The target is a thioredoxin-like fold domain-containing protein from the Saccharomycetales yeasts.

Target sequence: MPSARLDKAVCAQPDTGRAVPGETREQDSGDRQRPQEDWRAQRNKSTILRLSATMAIAPRYAKSHVYNGPAGLSGGLRHTVQLYLDYNCPFSGKLFRKITGDVIPLLEKKNLLDKFSFVFMNVIQPWHYVGSGAYHEVALAVAKVYPEQFWQFSGVLWDNIMTDSLSYEKTKKQVLATAIDLAAQHLDHVEPAKLWEQVAVPEGGQNQLQKDIKYFTRYHRTVGVHVTPTVFVDGMVVGSIESSTQPEKIVEILESLLD

Starting minibinder, 78 residues in three helices: SPGLSPEERERQDAEAREKLLALAQELTAALVAMMRNPDSDEADFDEIMRRFLEKLDREDVGNEEQRQYTRRAAENLR

Folding the sequences together gives this model.
């Protein structure tokens, strides 16, 4: 049985390999109206380029949400492929499986995988399921405690939770328990108590997962994502990549971005 | 049904819940197979849901409120 799971491939190095600032003579035209930031821009070209190349997701999510290929795969500048996905959306699950099971292996076979970073972007769509937010909470708890297993856990969720959207009988606590039990059953060395600690509301009223949910929700709203799945490459929507797009066509589209 | 004893009514309710669970498991398997098939599309989803809703309309599967909720939820998944 071919598995599309990325058991070893979740933790990716942040794209930090930017070169030392290039040798650039100063092009000072004598204009003193430039802000302090403007005159430094030339001197910090590699820093500016790095920010442009890595603005796909906050660095704190790099180990869990960014896939850069097998451990040790060399990575220069990469194109970013953001996947905006909801766990209770079957077409999100279809695209996720196509990317992880067909596209990534094809890119690896062509020695092109090192040209791309795949970035998981959480989207909560309440009309898919009222409990969708709770599934994302547990996935983000996994991302925090077991970051290298986040992509694998996401696949486990799509394999097991689709029928929850057909019922309103589960409480939020029952949804959390379902997801934590799935993590314990399918992932390596999971301690359920550590995940329960993450989803609990501590004394003082706030946990990091609510901040993570706010981050992803505000992010997709800011860039205009209102349907799932949606694919961005280098920060621009690519409407020709849909859940029904053939894997070979997706590879062709991605290859067309390379020089 | 007229004249059902409390014990027979509870047994019928349990059987209906079991049938609904079995249908939900069949739907999960069909959706997972669709998600894993690179050649599938929205037409395959529509057919899976159509067949599920036809089975759901059988009289001994759930109650009318559950069936109505499930129909709306299925449309919203698309």
């Amino acid at each position: 049985m071919p598995s599309a799971r990325l058991d070893k491939a979740v933790c990716a190095q942040p794209d930090t390999g930017r070169a030392v600032p290039g040798e650039t003579r100063e092009q000072d035209s004598g204009d003193r109206q430039r802000p302090q930031e403007d005159w430094r821009a030339q001197r910090n070209k590699s820093t500016i380029l790095r920010l442009s190349a890595t603005m796909a997701i906050a660095p704190r999510y790099a180990k869990s949400h960014v896939y850069n290929g097998p451990a040790g795969l060399s990575g220069g500048l990469r194109h970013t492929v953001q996947l905006y996905l909801d766990y209770n959306c079957p077409f999100s699950g279809k695209l996720f499986r196509k990317i992880t099971g067909d596209v990534i292996p094809l890119l690896e076979k062509k020695n092109l995988l090192d040209k791309f970073s795949f970035v998981f972007m959480n989207v909560i769509q309440p009309w898919h399921y009222v409990g969708s937010g709770a599934y994302h909470e547990v996935a983000l708890a996994v991302a925090k405690v077991y970051p290298e297993q986040f992509w694998q856990f996401s696949g486990v969720l799509w394999d097991n939770i689709m029928t929850d959207s057909l019922s309103y009988e589960k409480t939020k606590k029952q949804v959390l328990a379902t997801a934590i039990d799935l993590a314990a059953q399918h992932l390596d060395h999971v301690e359920p108590a550590k995940l329960w600690e993450q989803v609990a509301v501590p004394e003082g009223g706030q946990n990091q997962l609510q901040k993570d949910i706010k981050y992803f929700t505000r992010y997709h709203r800011t860039v205009g994502v209102h349907v799932t799945p949606t694919v961005f490459v280098d920060g621009m929507v690519v409407g020709s990549i849909e859940s029904s797009t053939q894997p070979e066509k997706i590879v062709e589209i991605l290859e067309s971005l390379l020089d | 049904s007229p004249g059902l004893s409390p014990e027979e009514r509870e047994r019928q309710d349990a059987e209906a819940r079991e049938k609904l669970l079995a249908l939900a498991q069949e739907l999960t398997a069909a959706l997972v197979a669709m998600m894993r098939n690179p050649d599938s599309d929205e037409a395959d989803f529509d057919e899976i849901m159509r067949r599920f809703l036809e089975k759901l309309d059988r009289e001994d599967v759930g109650n009318e409120e559950q069936r109505q909720y499930t129909r709306r939820a299925a449309e919203n998944l698309r």

The site spans helices and loops of the target. Nonpolar P90 and F91 lie near G93, W158 and the basic K94 and R97. A second stretch runs from acidic D159 through M162, T163 and L166 to Y168 and E169, and further surface comes from W127, H128 and a polar loop carrying E242, S244 and Q246. No experiments stand behind the structures or binding outcomes here; all are computed predictions.

Each candidate changes the baseline, meaning the best binder up to that point.

## Candidate 1: T28S/N37D

With T28S/N37D applied, predicted binding is enhanced. In binder helix 1, T28 hydrogen-bonds to target T163, whereas the smaller S28 simply rests against it. In the following loop, D37 keeps the backbone hydrogen bond to target K94. A negative charge may suit that basic neighborhood, but the contacts do not clearly explain the gain. Both changes enter the baseline.

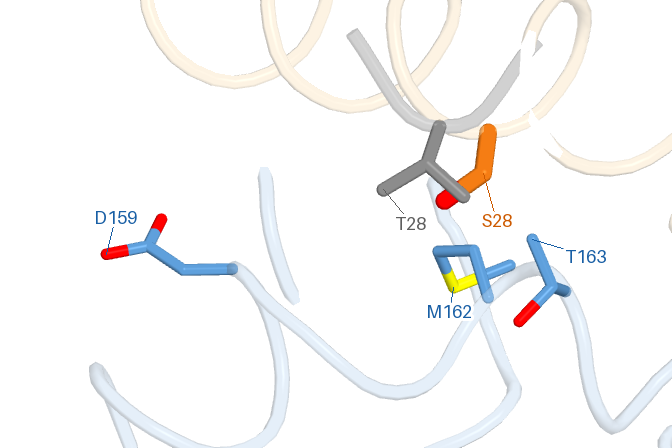
T28S beside target D159, M162 and T163, with the old side chain gray, the new one orange and target residues blue. These views use one predicted model apiece and draw its polar contacts as dashes; the discussion ignores those that don't recur across predictions.

## Candidate 2: R17Y/R36H/R78H

Against the baseline, R17Y/R36H/R78H loses on predicted affinity. In helix 1, R36 forms a salt bridge with target D159 while lying near the like-charged R97. H36 touches R97 and holds D159 by a hydrogen bond instead. Y17 gains contact with target E169 and the terminal H78 with F91, but binder M35, F45 and Q66 lose their contacts with target M162, P90 and E169, respectively. These losses may outweigh the additions, and the baseline stays.

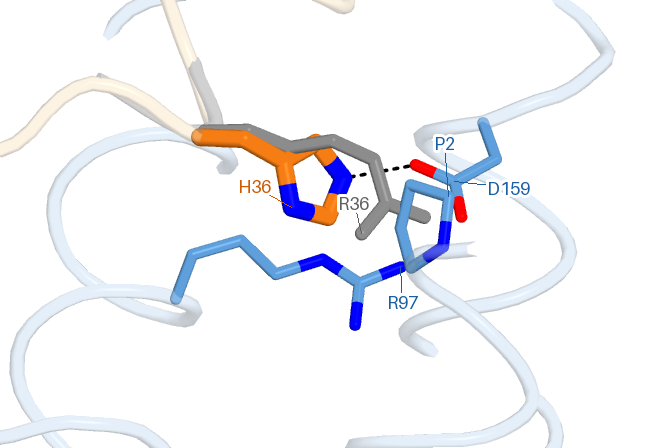
R36H beside target P2, R97 and D159.

## Candidate 3: M34E/R36Q

What M34E/R36Q produces in the model is much weaker binding. M34, late in helix 1, only grazes target P90, F91 and K94, while E34 makes a salt bridge and a backbone hydrogen bond to K94. Q36 trades the salt bridge with target D159 for a hydrogen bond, and losses elsewhere include binder M35's contact with target P90. A carboxylate beside a nonpolar patch may be costly, though the two changes cannot be separated. Neither is kept.

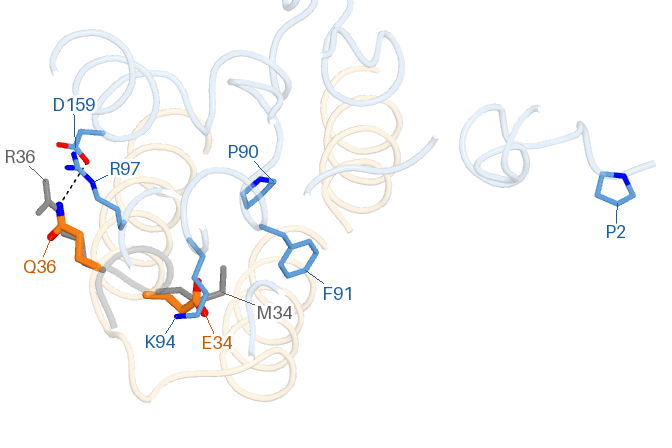
R36Q and M34E with target P90, F91, K94, R97 and D159.

## Candidate 4: R17Y/L27F/L77P

There is reason to expect that R17Y/L27F/L77P makes binding much weaker. L77, at the end of helix 3, nestles against target P90, M162 and S165. P77 gives these up for contact with F91 and a backbone hydrogen bond to H128, and binder R78 picks up contacts nearby. Y17 reaches target E169, and F27 stays on L166. Proline lacks a backbone NH and may distort the helix end as well as removing leucine's fit. The changes are dropped.

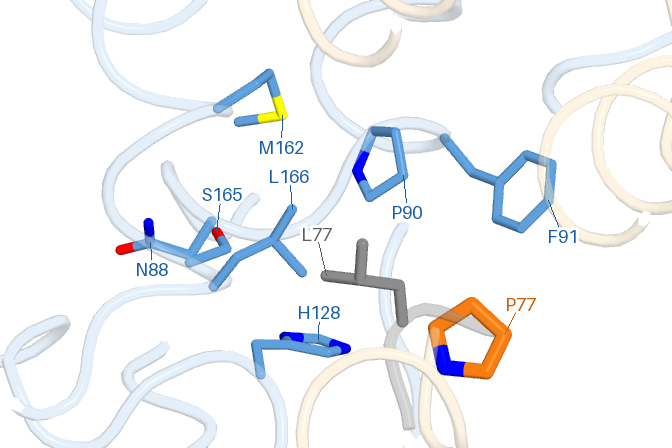
L77P among target P90, F91, H128, M162 and S165.

## Candidate 5: M35Q/Y69F

One would expect M35Q/Y69F to bind far more weakly than the baseline. M35 in helix 1 sits among target P90, G93, K94, W158 and M162, of which Q35 retains only G93 and K94. In helix 3, F69 covers target L166, S167 and Y168 as tyrosine does. The contacts suggest that a polar amide poorly replaces methionine in this largely nonpolar spot, although Y69F may contribute. The baseline is unchanged.

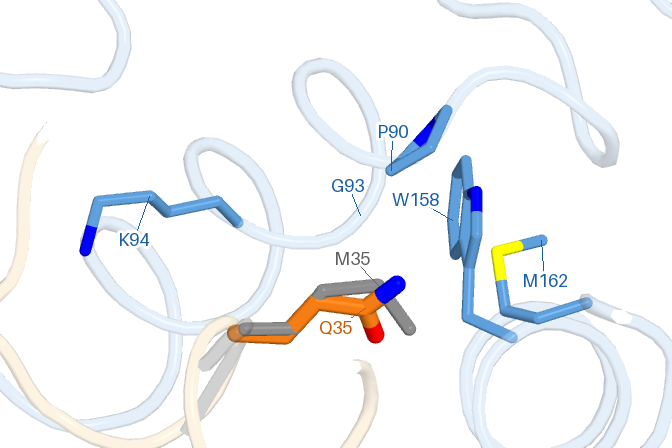
M35Q among target P90, G93, K94, W158 and M162.

## Candidate 6: R36Q/D37W/E65M

Applied to this binder, R36Q/D37W/E65M is predicted to be highly detrimental to binding. Q36 loses the salt bridge and hardly reaches target D159. W37 preserves the backbone hydrogen bond to target K94 but replaces a charged loop residue with a bulky ring. In helix 3, M65 makes less contact with target Y168 than E65 does. Lost electrostatic attraction is one plausible cause, and none of the changes is retained.

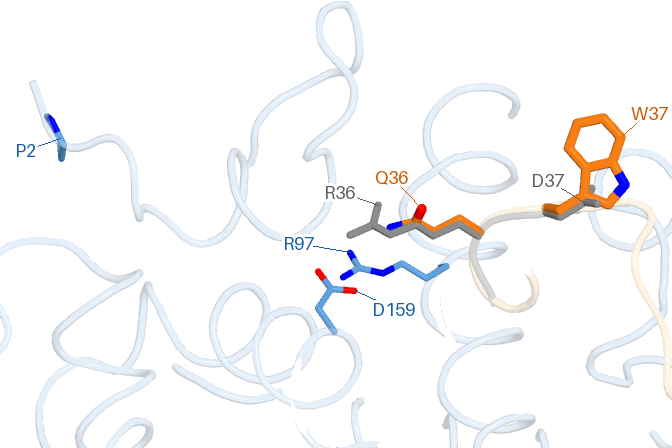
R36Q and D37W with target P2, R97 and D159.

## Candidate 7: V32I/L77W

With V32I/L77W applied, modelled binding is greatly reduced. I32 in helix 1 lies against target D159 as valine does. W77 keeps leucine's partners and adds hydrogen bonds to the backbone of target N88 and H128. Earlier in helix 3, however, Q66 loses its hydrogen bond to target E169 and A73 leaves target L166. The large indole may unseat the helix, so that local gains cost contacts elsewhere. The baseline stands.

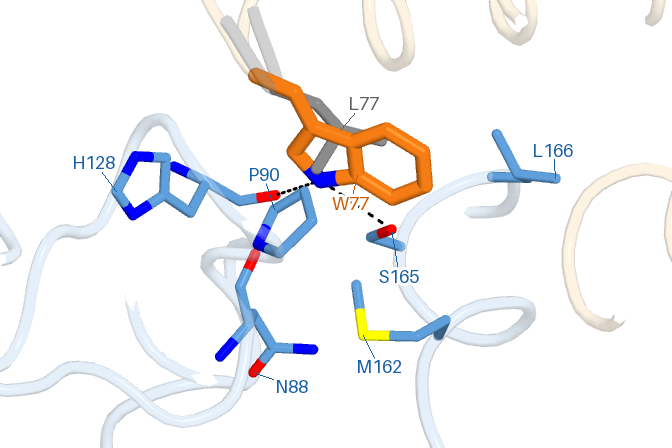
L77W among target N88, P90, H128, M162, S165 and L166.

## Candidate 8: M35Q/D39Q

Against the baseline, M35Q/D39Q loses heavily on computed affinity. The loop residue Q39 hydrogen-bonds to target Q246 just as D39 does. Q35 finds a hydrogen bond to the backbone of target P90 but again gives up packing against P90, W158 and M162. The polar bond apparently does not repay the lost nonpolar contact. Both changes are discarded.

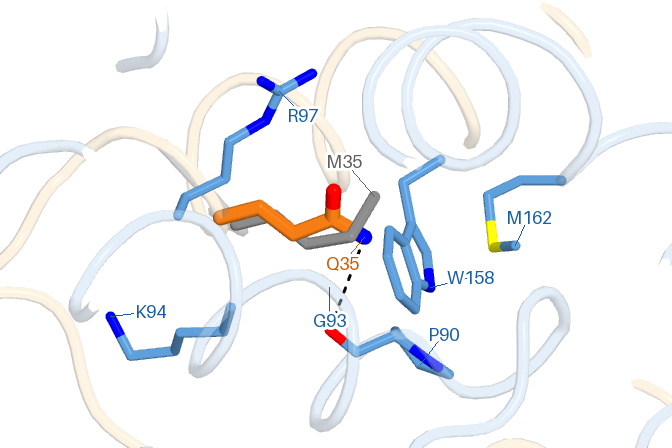
M35Q with target P90, G93, K94, R97, W158 and M162.

## Candidate 9: M34W/D44T

What M34W/D44T produces is tighter predicted binding. Where M34 only skims target P90, F91 and K94, W34 lies against all three, although binder M35 loses touch with target M162. Position 44 in helix 2 has no lasting target contact before or after. A broad indole suits proline and phenylalanine rings and the aliphatic stem of lysine, making W34 the likelier contributor, but it is not tested alone. Both changes join the baseline.

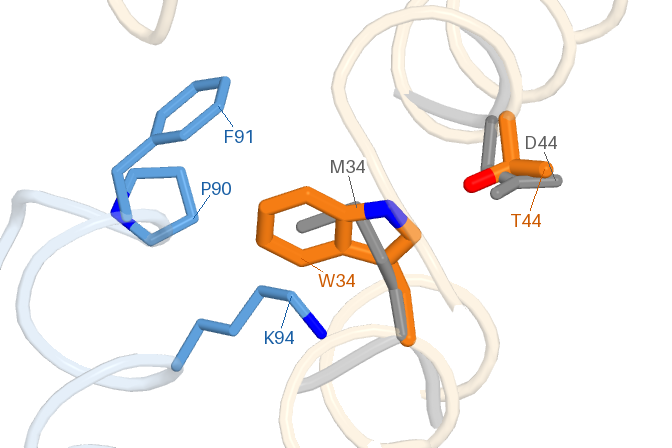
M34W and D44T with target P90, F91 and K94.

## Candidate 10: M35Q/Y69Q

There is reason to expect that M35Q/Y69Q makes binding weaker. Q35 again hydrogen-bonds to the backbone of target P90 while giving up methionine's packing against P90 and W158. Q69 keeps target Y168 but no longer covers L166 and S167. Both changes shrink the nonpolar contact, which probably accounts for the decline, and neither is carried forward.

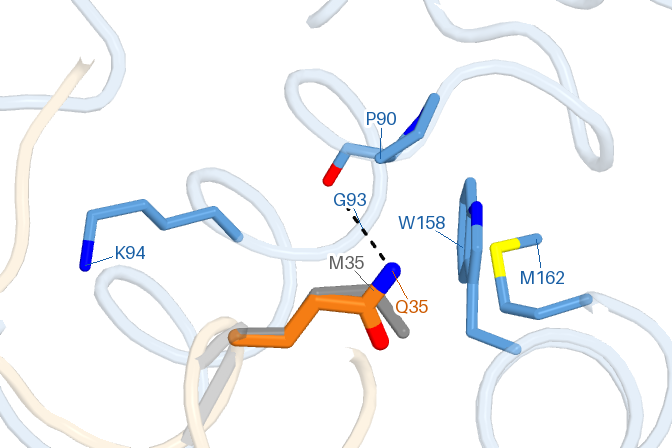
M35Q beside target P90, G93, K94, W158 and M162.

## Candidate 11: L27V/D41E/Y69R

One would expect L27V/D41E/Y69R to bind about as tightly as the baseline. V27 in helix 1 still meets target L166, and the loop residue E41 loses only a glancing contact with target S244. R69 just brushes Y168, abandoning most of tyrosine's target contacts, while binder F52 gains contact with L166. The ring at position 69 thus seems dispensable, or its loss is offset. The baseline is retained.

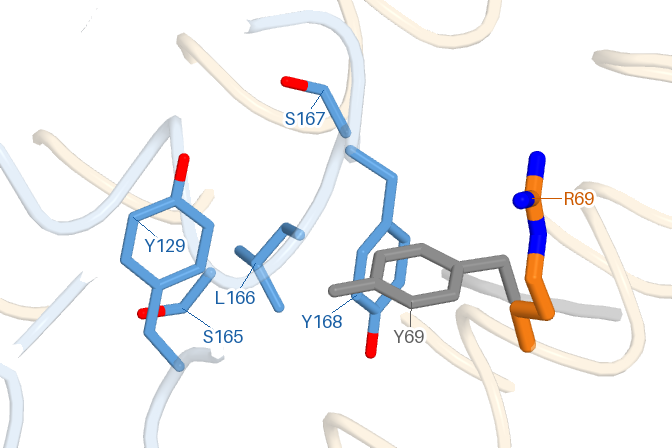
Y69R beside target Y129, S165, L166, S167 and Y168.

## Candidate 12: R36H/D41N/N76E

Applied to this binder, R36H/D41N/N76E is predicted to be roughly neutral for binding. H36 gives up the salt bridge but hydrogen-bonds to both target D159 and R97, and it removes the like-charge pairing with R97. N41 remains marginal, and E76 in helix 3 touches target W127 as asparagine does. The trade at position 36 may be about even, which cautions against blaming candidate 2 on R36H alone. The changes are not adopted.

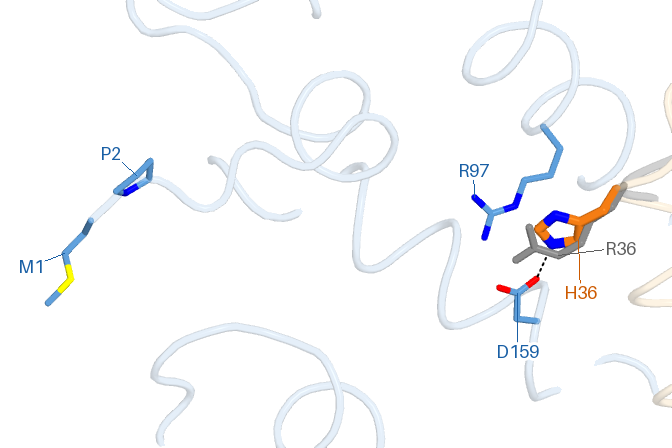
R36H with target M1, P2, R97 and D159.

## Candidate 13: L31A/Y69F/N76F

With L31A/Y69F/N76F applied, computed binding is sharply reduced. L31 in helix 1 presses against target M162, which A31 scarcely reaches. F69 keeps target L166, S167 and Y168, and F76 keeps W127. A gap left by the shortened side chain is a plausible cause, though Y69F also appears in candidate 5 and cannot be cleared. The baseline stays.

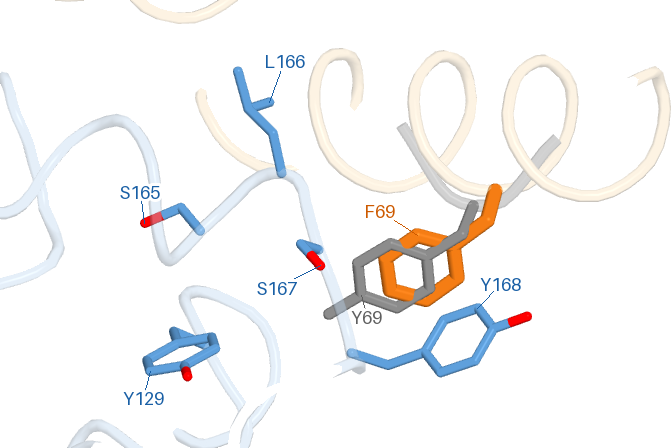
Y69F beside target Y129, S165, L166, S167 and Y168.

## Candidate 14: D39A/F45Y/G62N

Against the baseline, D39A/F45Y/G62N wins on predicted affinity. Y45 in helix 2 covers target P90 and F91 as phenylalanine does, A39 drops the hydrogen bond to target Q246, and loop position 62 stays clear of the target. These local contacts do not explain the gain. Helix 1 may seat better, since A24 gains a backbone hydrogen bond to target T163, L27 meets the same residue, and M35 regains target M162. All three changes enter the baseline.

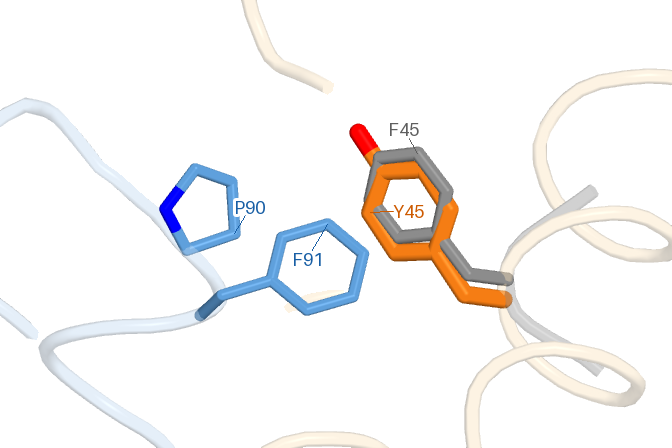
F45Y with target P90 and F91.

## Candidate 15: L27T/S28Y

What L27T/S28Y produces is far weaker modelled binding. Both original residues rest on target T163, and T27 loses that contact. Y28 spreads over target D159, N160, M162 and T163, hydrogen-bonding to the backbone of the first two. Meanwhile, binder A24 loses its bond to T163, and M35 and T70 part from target M162 and L166. The large ring may wedge helix 1 out of position. Neither change is kept.

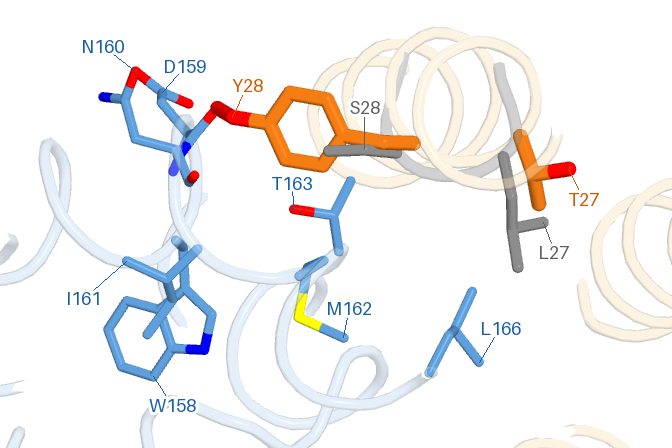
S28Y and L27T with target D159, N160, M162, T163 and L166.

## Candidate 16: E42Q/Y45K/A74P

There is reason to expect that E42Q/Y45K/A74P makes binding much weaker. In the baseline, E42 hydrogen-bonds to target S244 near the like-charged E242, Y45 covers target P90 and F91, and A74 grazes target L166. The variant cannot be placed reliably on the target, so its contacts are unknown. Lysine facing a nonpolar patch and proline within helix 3 are both plausible liabilities. The changes are dropped.

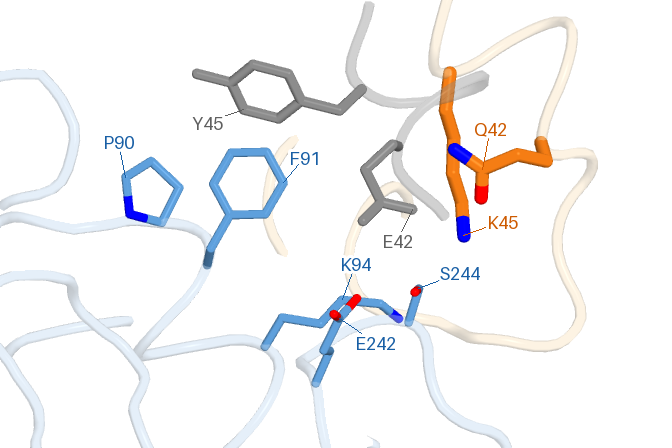
E42Q and Y45K, with the variant laid onto the baseline's pose, beside target P90, F91, K94, E242 and S244.

## The resulting design

Candidate 14 is the best overall. It carries T28S/M34W/N37D/D39A/D44T/F45Y/G62N and is predicted to bind far better than the starting design, with a confidently modelled interface.

Final sequence: SPGLSPEERERQDAEAREKLLALAQELSAALVAWMRDPASDEATYDEIMRRFLEKLDREDVNNEEQRQYTRRAAENLR

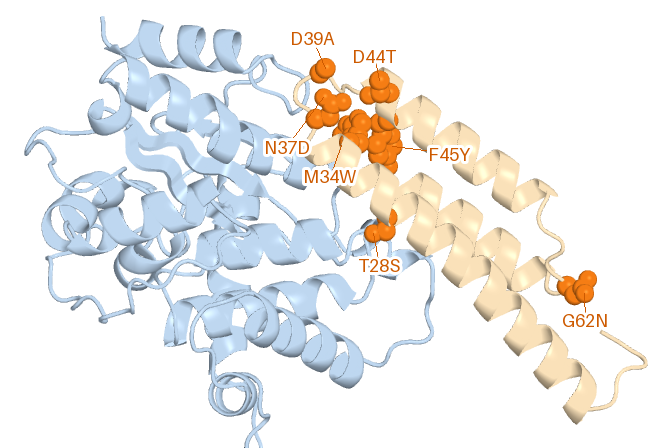
The whole final complex, with the target pale blue, the binder pale orange and side chains that differ from the start as orange spheres.

## What the target wants

The predictions favor nonpolar cover around target P90, F91, W158 and M162, supplied by binder L31, W34, M35, L77 and an aromatic ring at 45. The case for methionine at 35 is the most consistent, since every candidate with glutamine there loses predicted affinity. Because changes always come in groups, each single-position preference remains an inference.

Around that core, the favored design has a small residue at binder position 28 and an aliphatic one at 27 facing target T163. It holds target K94 through hydrogen bonds from binder positions 34, 37 and 40, and pairs R36 with target D159, with histidine tolerated there in one setting. Binder F52, Y69, T70 and A73 cover target L166, although the ring at 69 can be lost in at least one combination, as can the hydrogen bond from position 39.

The predictions disfavor candidates with glutamine at binder position 35 or 36, charge at 34 or 45, alanine at 31, or proline in helix 3. They also disfavor those with large aromatics at 28 or 77, where new hydrogen bonds come with lost contacts elsewhere along the interface.